# Residue replacements in a minibinder against an HxlR-type helix-turn-helix protein

The target, a bacterial HTH hxlR-type domain-containing protein: MAKQTTAKPSSTGGCPLLECLSVIGGAWGPSIIWNLSHGPMRFSELKSSITQVSPKVLTTRLKELEANGVVDRRVLDTSPPSVEYSLNEFGHRLVPAIEAIAKVGMDICAAREAEKETAA

The starting binder, 70 residues long: PKMSEKDLDDYLEAFRDMFAGLSPEDFEEYAREFREEAKKRDFKSEDDQDRFFEEFVERNEDDIERRMRQ

The site spans target helices carrying F43, P55 and the lysines K47, K56 and K63, strands carrying R73, V75, S82, V83 and Y85, and the loop residues S54, P80 and P81. The binder meets it with helix 1, the following loop and helix 3.

All structures and binding outcomes here are computed predictions, not measurements. Each design is made from, and compared with, the best one so far, called the parent.

## E to D at position 13

Is this replacement favourable or unfavourable for binding?

Favourable, by prediction. In helix 1, E13 rests against target T59 and forms a salt bridge with K63. D13 keeps the bridge and packs against K63 instead, while binder Q49 gains a hydrogen bond to target K56. The shorter acid may let the helix settle more comfortably. This design becomes the parent.

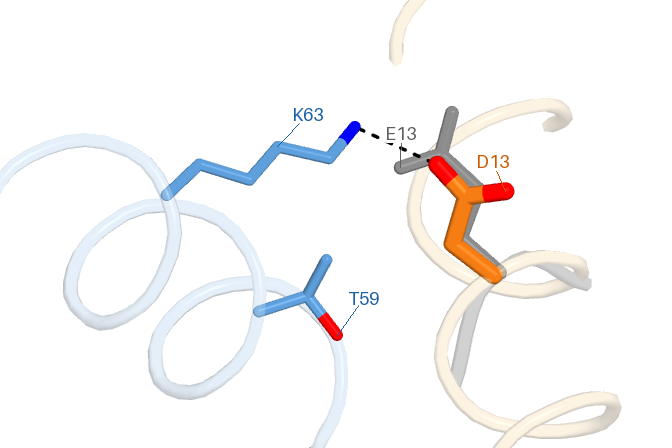
E to D at position 13 near target T59 and K63, with the old side chain gray, the new one orange and target residues blue. Throughout, dashed lines are the polar contacts of just the one model drawn; the description keeps to bonds found in a majority of the models.

## D to M at position 17

If built, would this design outbind the parent?

Probably not; it is predicted to fall far short. Binder D17 pairs with target R73, hydrogen-bonds to Y85 and touches F43 and V83. Methionine cannot replace those polar links, which may be why no reliable binding pose emerges.

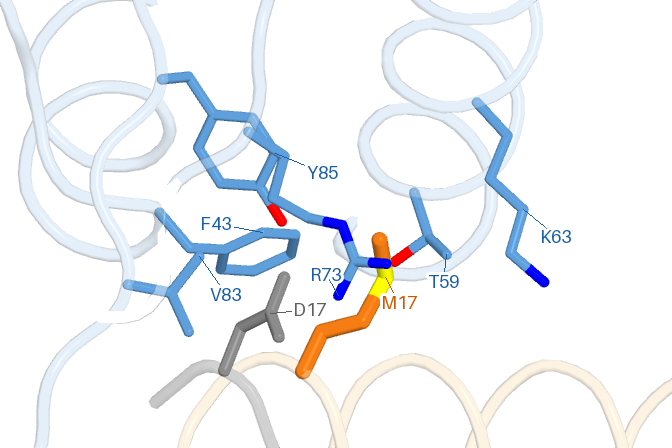
D to M at position 17, with target F43, R73, V83 and Y85.

## Y to S at position 11, A to M at 20, M to I at 68

Do these replacements weaken the interaction?

Yes, greatly, in the model. Binder Y11 lies against target P55 and K56, A20 against S82, and M68 against P80. Their replacements only graze the target. Binder G21 also loses its backbone hydrogen bond to target P81, and binder E54 its salt bridge to K47. No single replacement can be blamed.

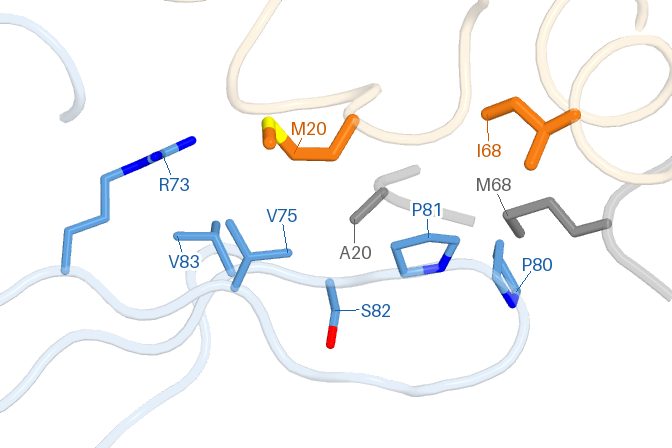
A to M at position 20 and M to I at 68, with target V75, P80, P81 and S82.

## Y to W at position 11, A to T at 14, Q to D at 49

Would this design bind better or worse than the parent?

Far worse, by prediction, with no dependable pose. In the parent, Y11 and A14 together cover target F43, P55 and K56, and binder Q49 hydrogen-bonds to K56. Extra bulk on helix 1 may crowd this patch, though the three effects cannot be separated.

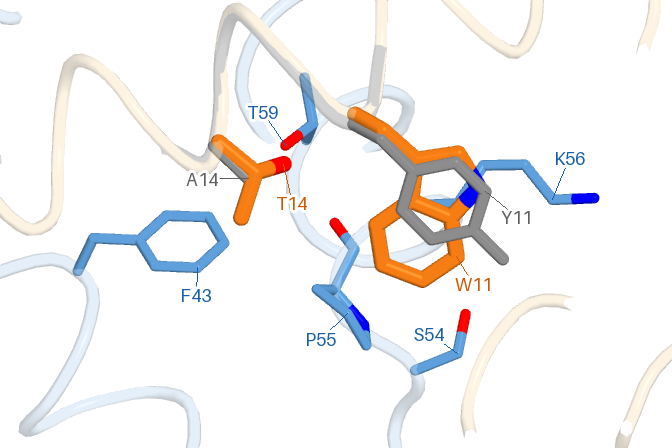
Y to W at position 11 and A to T at 14, overlaid on the parent's pose near target F43, P55 and K56.

## Y to L at position 11

Does this replacement help or hinder binding?

It is predicted to hinder it. Leucine still touches target P55 and K56, and binder D50 gains contact with P55, but binder D17 loses contact with target F43. A flat ring probably covers the proline and lysine better than a branched chain does.

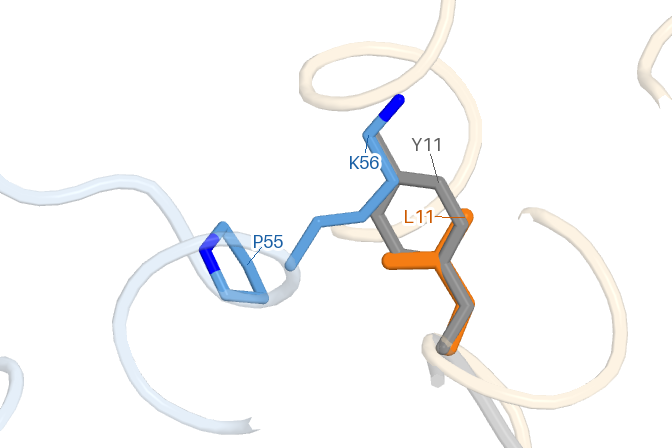
Y to L at position 11, beside target P55 and K56.

## D to N at position 7

Would this design, once made, beat the parent?

Probably not; its computed binding is weaker. Asparagine still lies against target K56 but gives up the salt bridge, and binder Q49 loses its hydrogen bond to that lysine. Since the two side chains are similar in size, charge seems to be what matters.

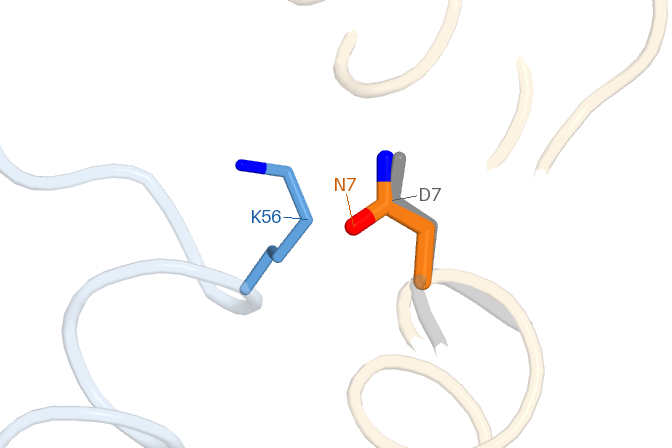
D to N at position 7, beside target K56.

## D to A at position 10, A to L at 14, D to N at 17

Is the interaction weakened by these replacements?

Yes, the predicted loss is large, and the binder cannot be placed with confidence. In the parent, D10 bridges to target K63, D17 bridges to R73, and A14 sits against F43 and P55. Losing either charge or enlarging the alanine could be responsible.

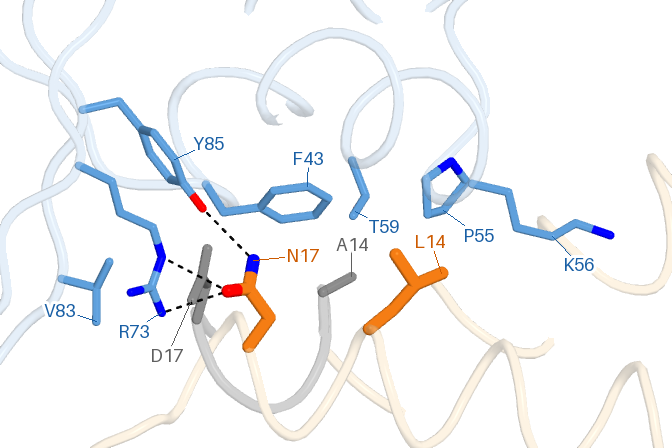
A to L at position 14 and D to N at 17, with target F43, P55, R73 and Y85.

## A to Y at position 14

Is binding better or worse than in the parent?

It is expected to be far worse. The methyl group of binder A14 tucks against target F43 and P55, whereas tyrosine yields no convincing complex. There is probably too little room for a ring.

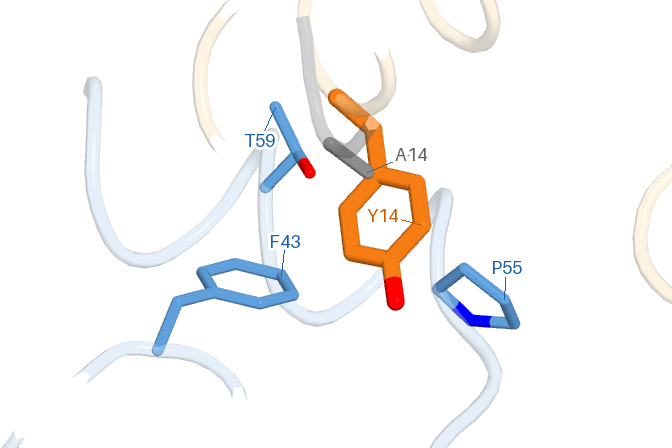
A to Y at position 14, with target F43, P55 and T59.

## D to L at position 10

Is this replacement favourable or unfavourable?

Favourable, according to the model. Binder D10 touches target K56, hydrogen-bonds to T60 and bridges to K63. Leucine gives up the polar links and lies against K56, T59 and K63. Lysine stems and a threonine methyl offer a nonpolar surface, which may suit leucine better than an acid that is costly to strip of water. The parent now carries L10 and D13.

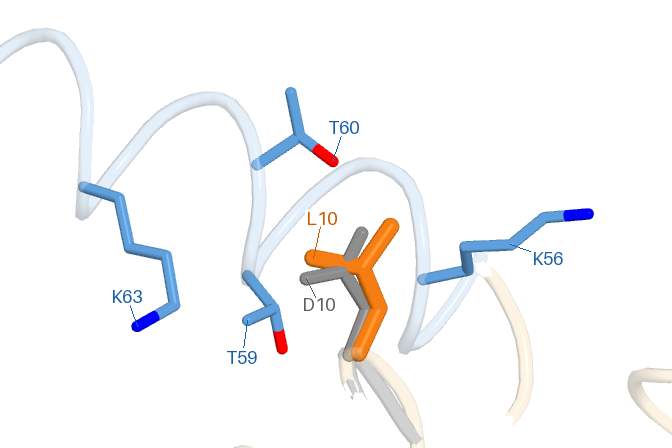
D to L at position 10, among target K56, T59, T60 and K63.

## E to D at position 46

If built, would this design bind more tightly than the parent?

Probably not; they are predicted to be about even. Either acid reaches from helix 3 to form a salt bridge with target K56, so length appears to matter little here. The parent keeps E46.

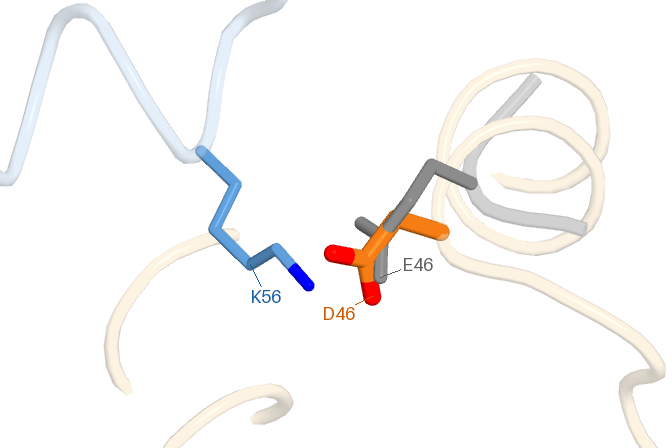
E to D at position 46, beside target K56.

## D to W at position 17

Does this replacement weaken the interaction?

Yes, severely, by prediction, leaving no trustworthy pose. Binder D17 engages target R73 and Y85 through its carboxylate and rests against V83. Tryptophan, like methionine, is larger and uncharged, and probably mismatches these polar partners.

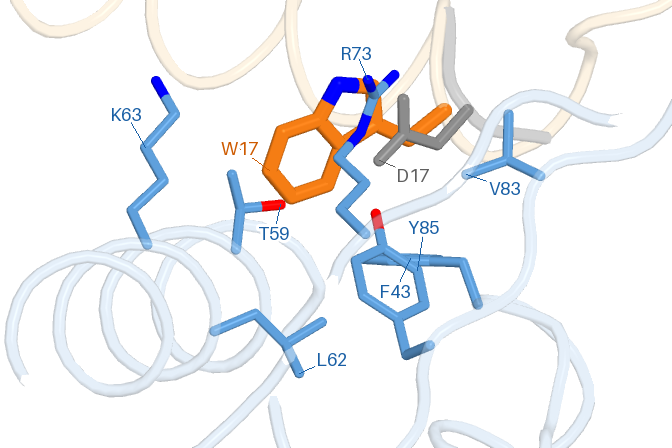
D to W at position 17, with target F43, R73, V83 and Y85.

## D to H at position 7, D to L at 50, F to M at 53

Would this design bind better or worse than the parent?

Much worse in the model, which finds no settled arrangement. The parent's D7 pairs with target K56, its D50 touches S54 and P55, and its F53 covers P55. Two acids and a ring disappear together, so their shares in the loss are unknown.

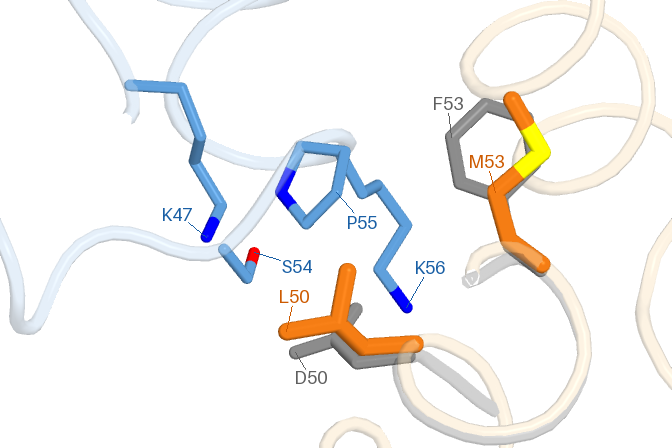
D to L at position 50 and F to M at 53, overlaid on the parent's pose near target K47, S54, P55 and K56.

## D to E at position 50

Is this replacement good or bad for binding?

It is predicted to be unfavourable. Glutamate keeps the contacts with target S54 and P55 and adds a salt bridge to K47. However, binder D17 stops packing against target Y85, and binder Q49 loses its hydrogen bond to K56. The longer chain may shift the binder at a cost that outweighs the new bridge.

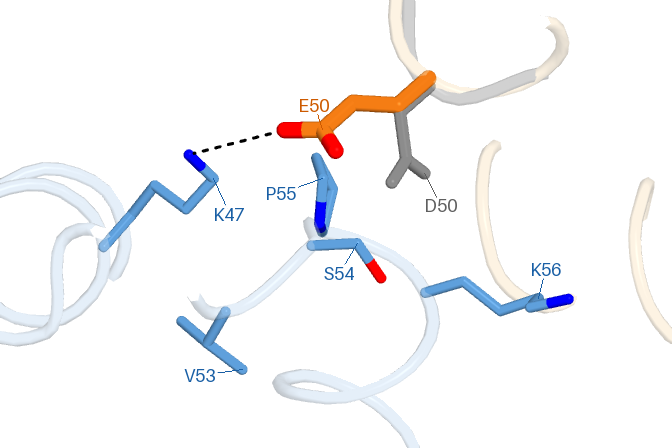
D to E at position 50, with target K47, S54 and P55.

## D to N at position 17

Would this design outdo the parent if it were made?

Probably not; it is expected to fall short. Asparagine hydrogen-bonds to target R73 and Y85 and touches F43, but the salt bridge to R73 is gone. The loss is milder than with methionine or tungsten-free aromatic tryptophan, suggesting that a small polar group does part of the job and charge adds the rest.

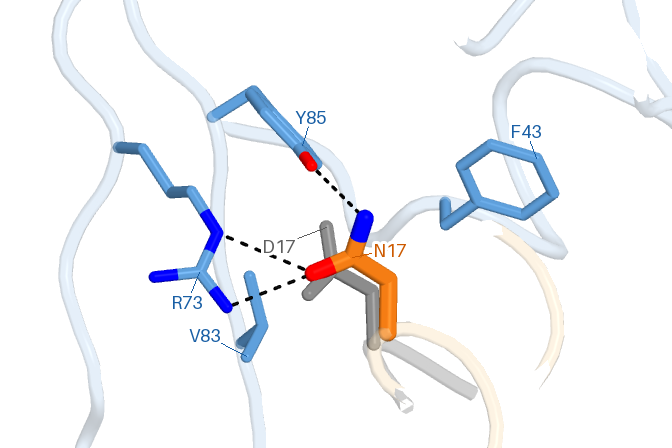
D to N at position 17, with target F43, R73, V83 and Y85.

## Y to D at position 11

Does this replacement loosen the interaction?

Yes, modelled binding weakens. Binder D11 and D50 both gain salt bridges to target K56, but binder D7 and E46 lose theirs, and the tyrosine's contact with target P55 disappears. Another acid apparently just reshuffles the lysine's partners while sacrificing packing.

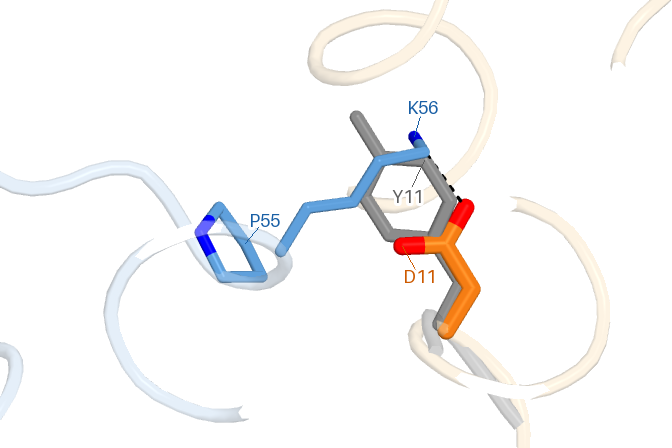
Y to D at position 11, beside target P55 and K56.

## D to W at position 7

Does this design bind better or worse than the parent?

Worse, by prediction. Tryptophan touches target K56 without a salt bridge. Binder Q49 loses its hydrogen bond to K56, and binder L10 its contact with target T59. As with asparagine, contact alone seems unable to replace the charge.

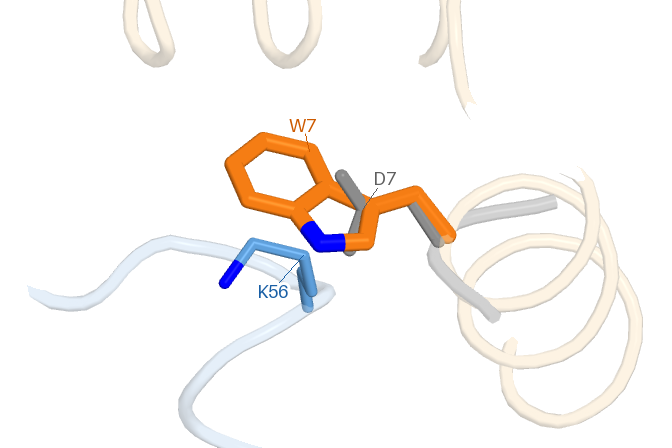
D to W at position 7, beside target K56.

## D to R at position 7, D to A at 50, F to L at 53

Are these replacements favourable or unfavourable?

Strongly unfavourable in the prediction, which gives no credible pose. Arginine puts a positive charge where binder D7 pairs with target K56, and the other two shrink side chains that cover target S54 and P55. Repulsion and lost packing are both plausible, but neither is isolated.

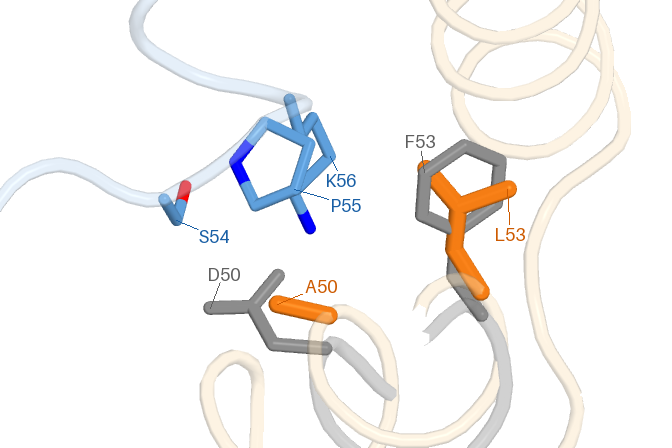
D to A at position 50 and F to L at 53, overlaid on the parent's pose near target S54, P55 and K56.

## F to Y at position 53

If built, would this design beat the parent?

Probably not; predicted binding is weaker. Both rings lie against target P55, so the contacts do not explain the difference.

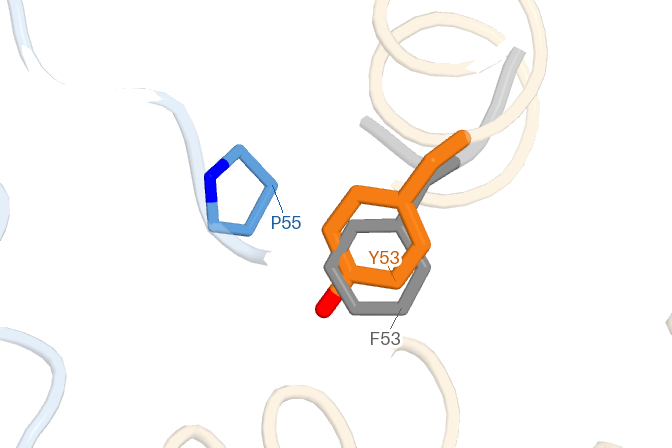
F to Y at position 53, beside target P55.

## A to F at position 20, Q to E at 49, D to T at 50

Do these replacements weaken the interaction?

No, it is predicted to tighten. In the binder's loop, A20 touches only target S82, whereas F20 spreads across V75, P81, S82 and V83, a largely nonpolar patch suited to a ring. Binder E49 turns a hydrogen bond with target K56 into a salt bridge. Binder T50 keeps contact with target P55 but leaves S54, which binder E46 now touches and hydrogen-bonds. Any of these may contribute, and all three replacements are kept.

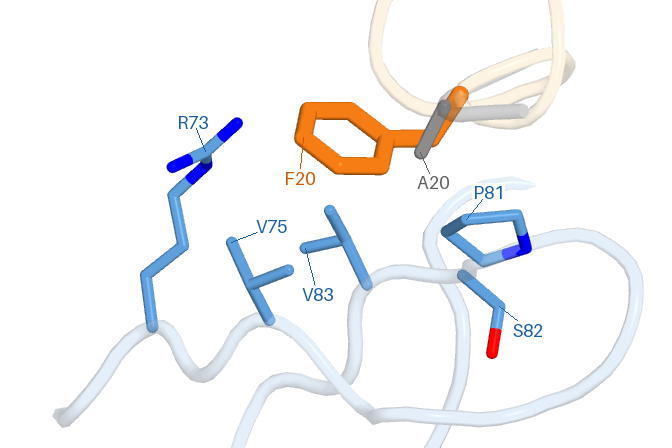
A to F at position 20, with target V75, P81, S82 and V83.

## The resulting binder

This last design is the best overall and is predicted to bind far better than the start, with a confidently modelled interface. It carries L10, D13, F20, E49 and T50.

Its sequence: PKMSEKDLDLYLDAFRDMFFGLSPEDFEEYAREFREEAKKRDFKSEDDETRFFEEFVERNEDDIERRMRQ

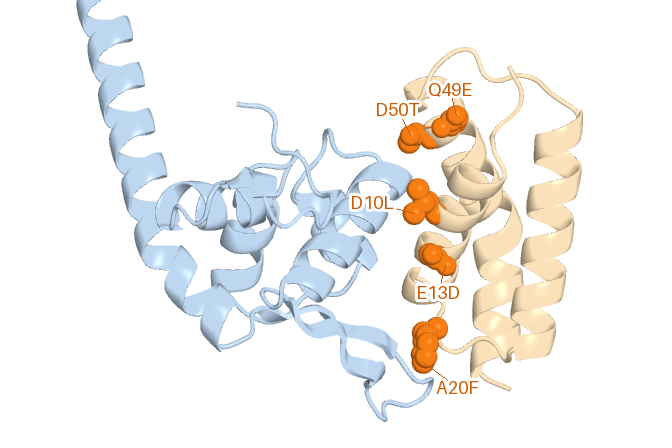
The whole final complex, with the target pale blue, the binder pale orange and side chains that differ from the start as orange spheres.

## What this target wants from a binder

The predictions favour well-placed acids facing the target's basic residues: binder D17 at target R73 and Y85, D13 at K63, and D7, E46 and E49 around K56. Charge appears important at positions 7 and 17. Position 13 prefers the shorter acid, while position 46 accepts either.

They also favour fitted nonpolar packing: leucine at binder position 10 along target K56 and T59, a small alanine at 14 against F43, and tyrosine at 11 and phenylalanine at 53 over P55. Binder F20, E49 and T50 are supported only as a group. Binder M18, G21, E54 and M68 also make contacts but are never varied alone.

The predictions argue against bulk at positions 14 and 17, removing the charge at 7 or 17, losing the ring at 11, glutamate at 50 and a hydroxyl on the ring at 53. A new salt bridge is not favoured for its own sake when it displaces existing contacts.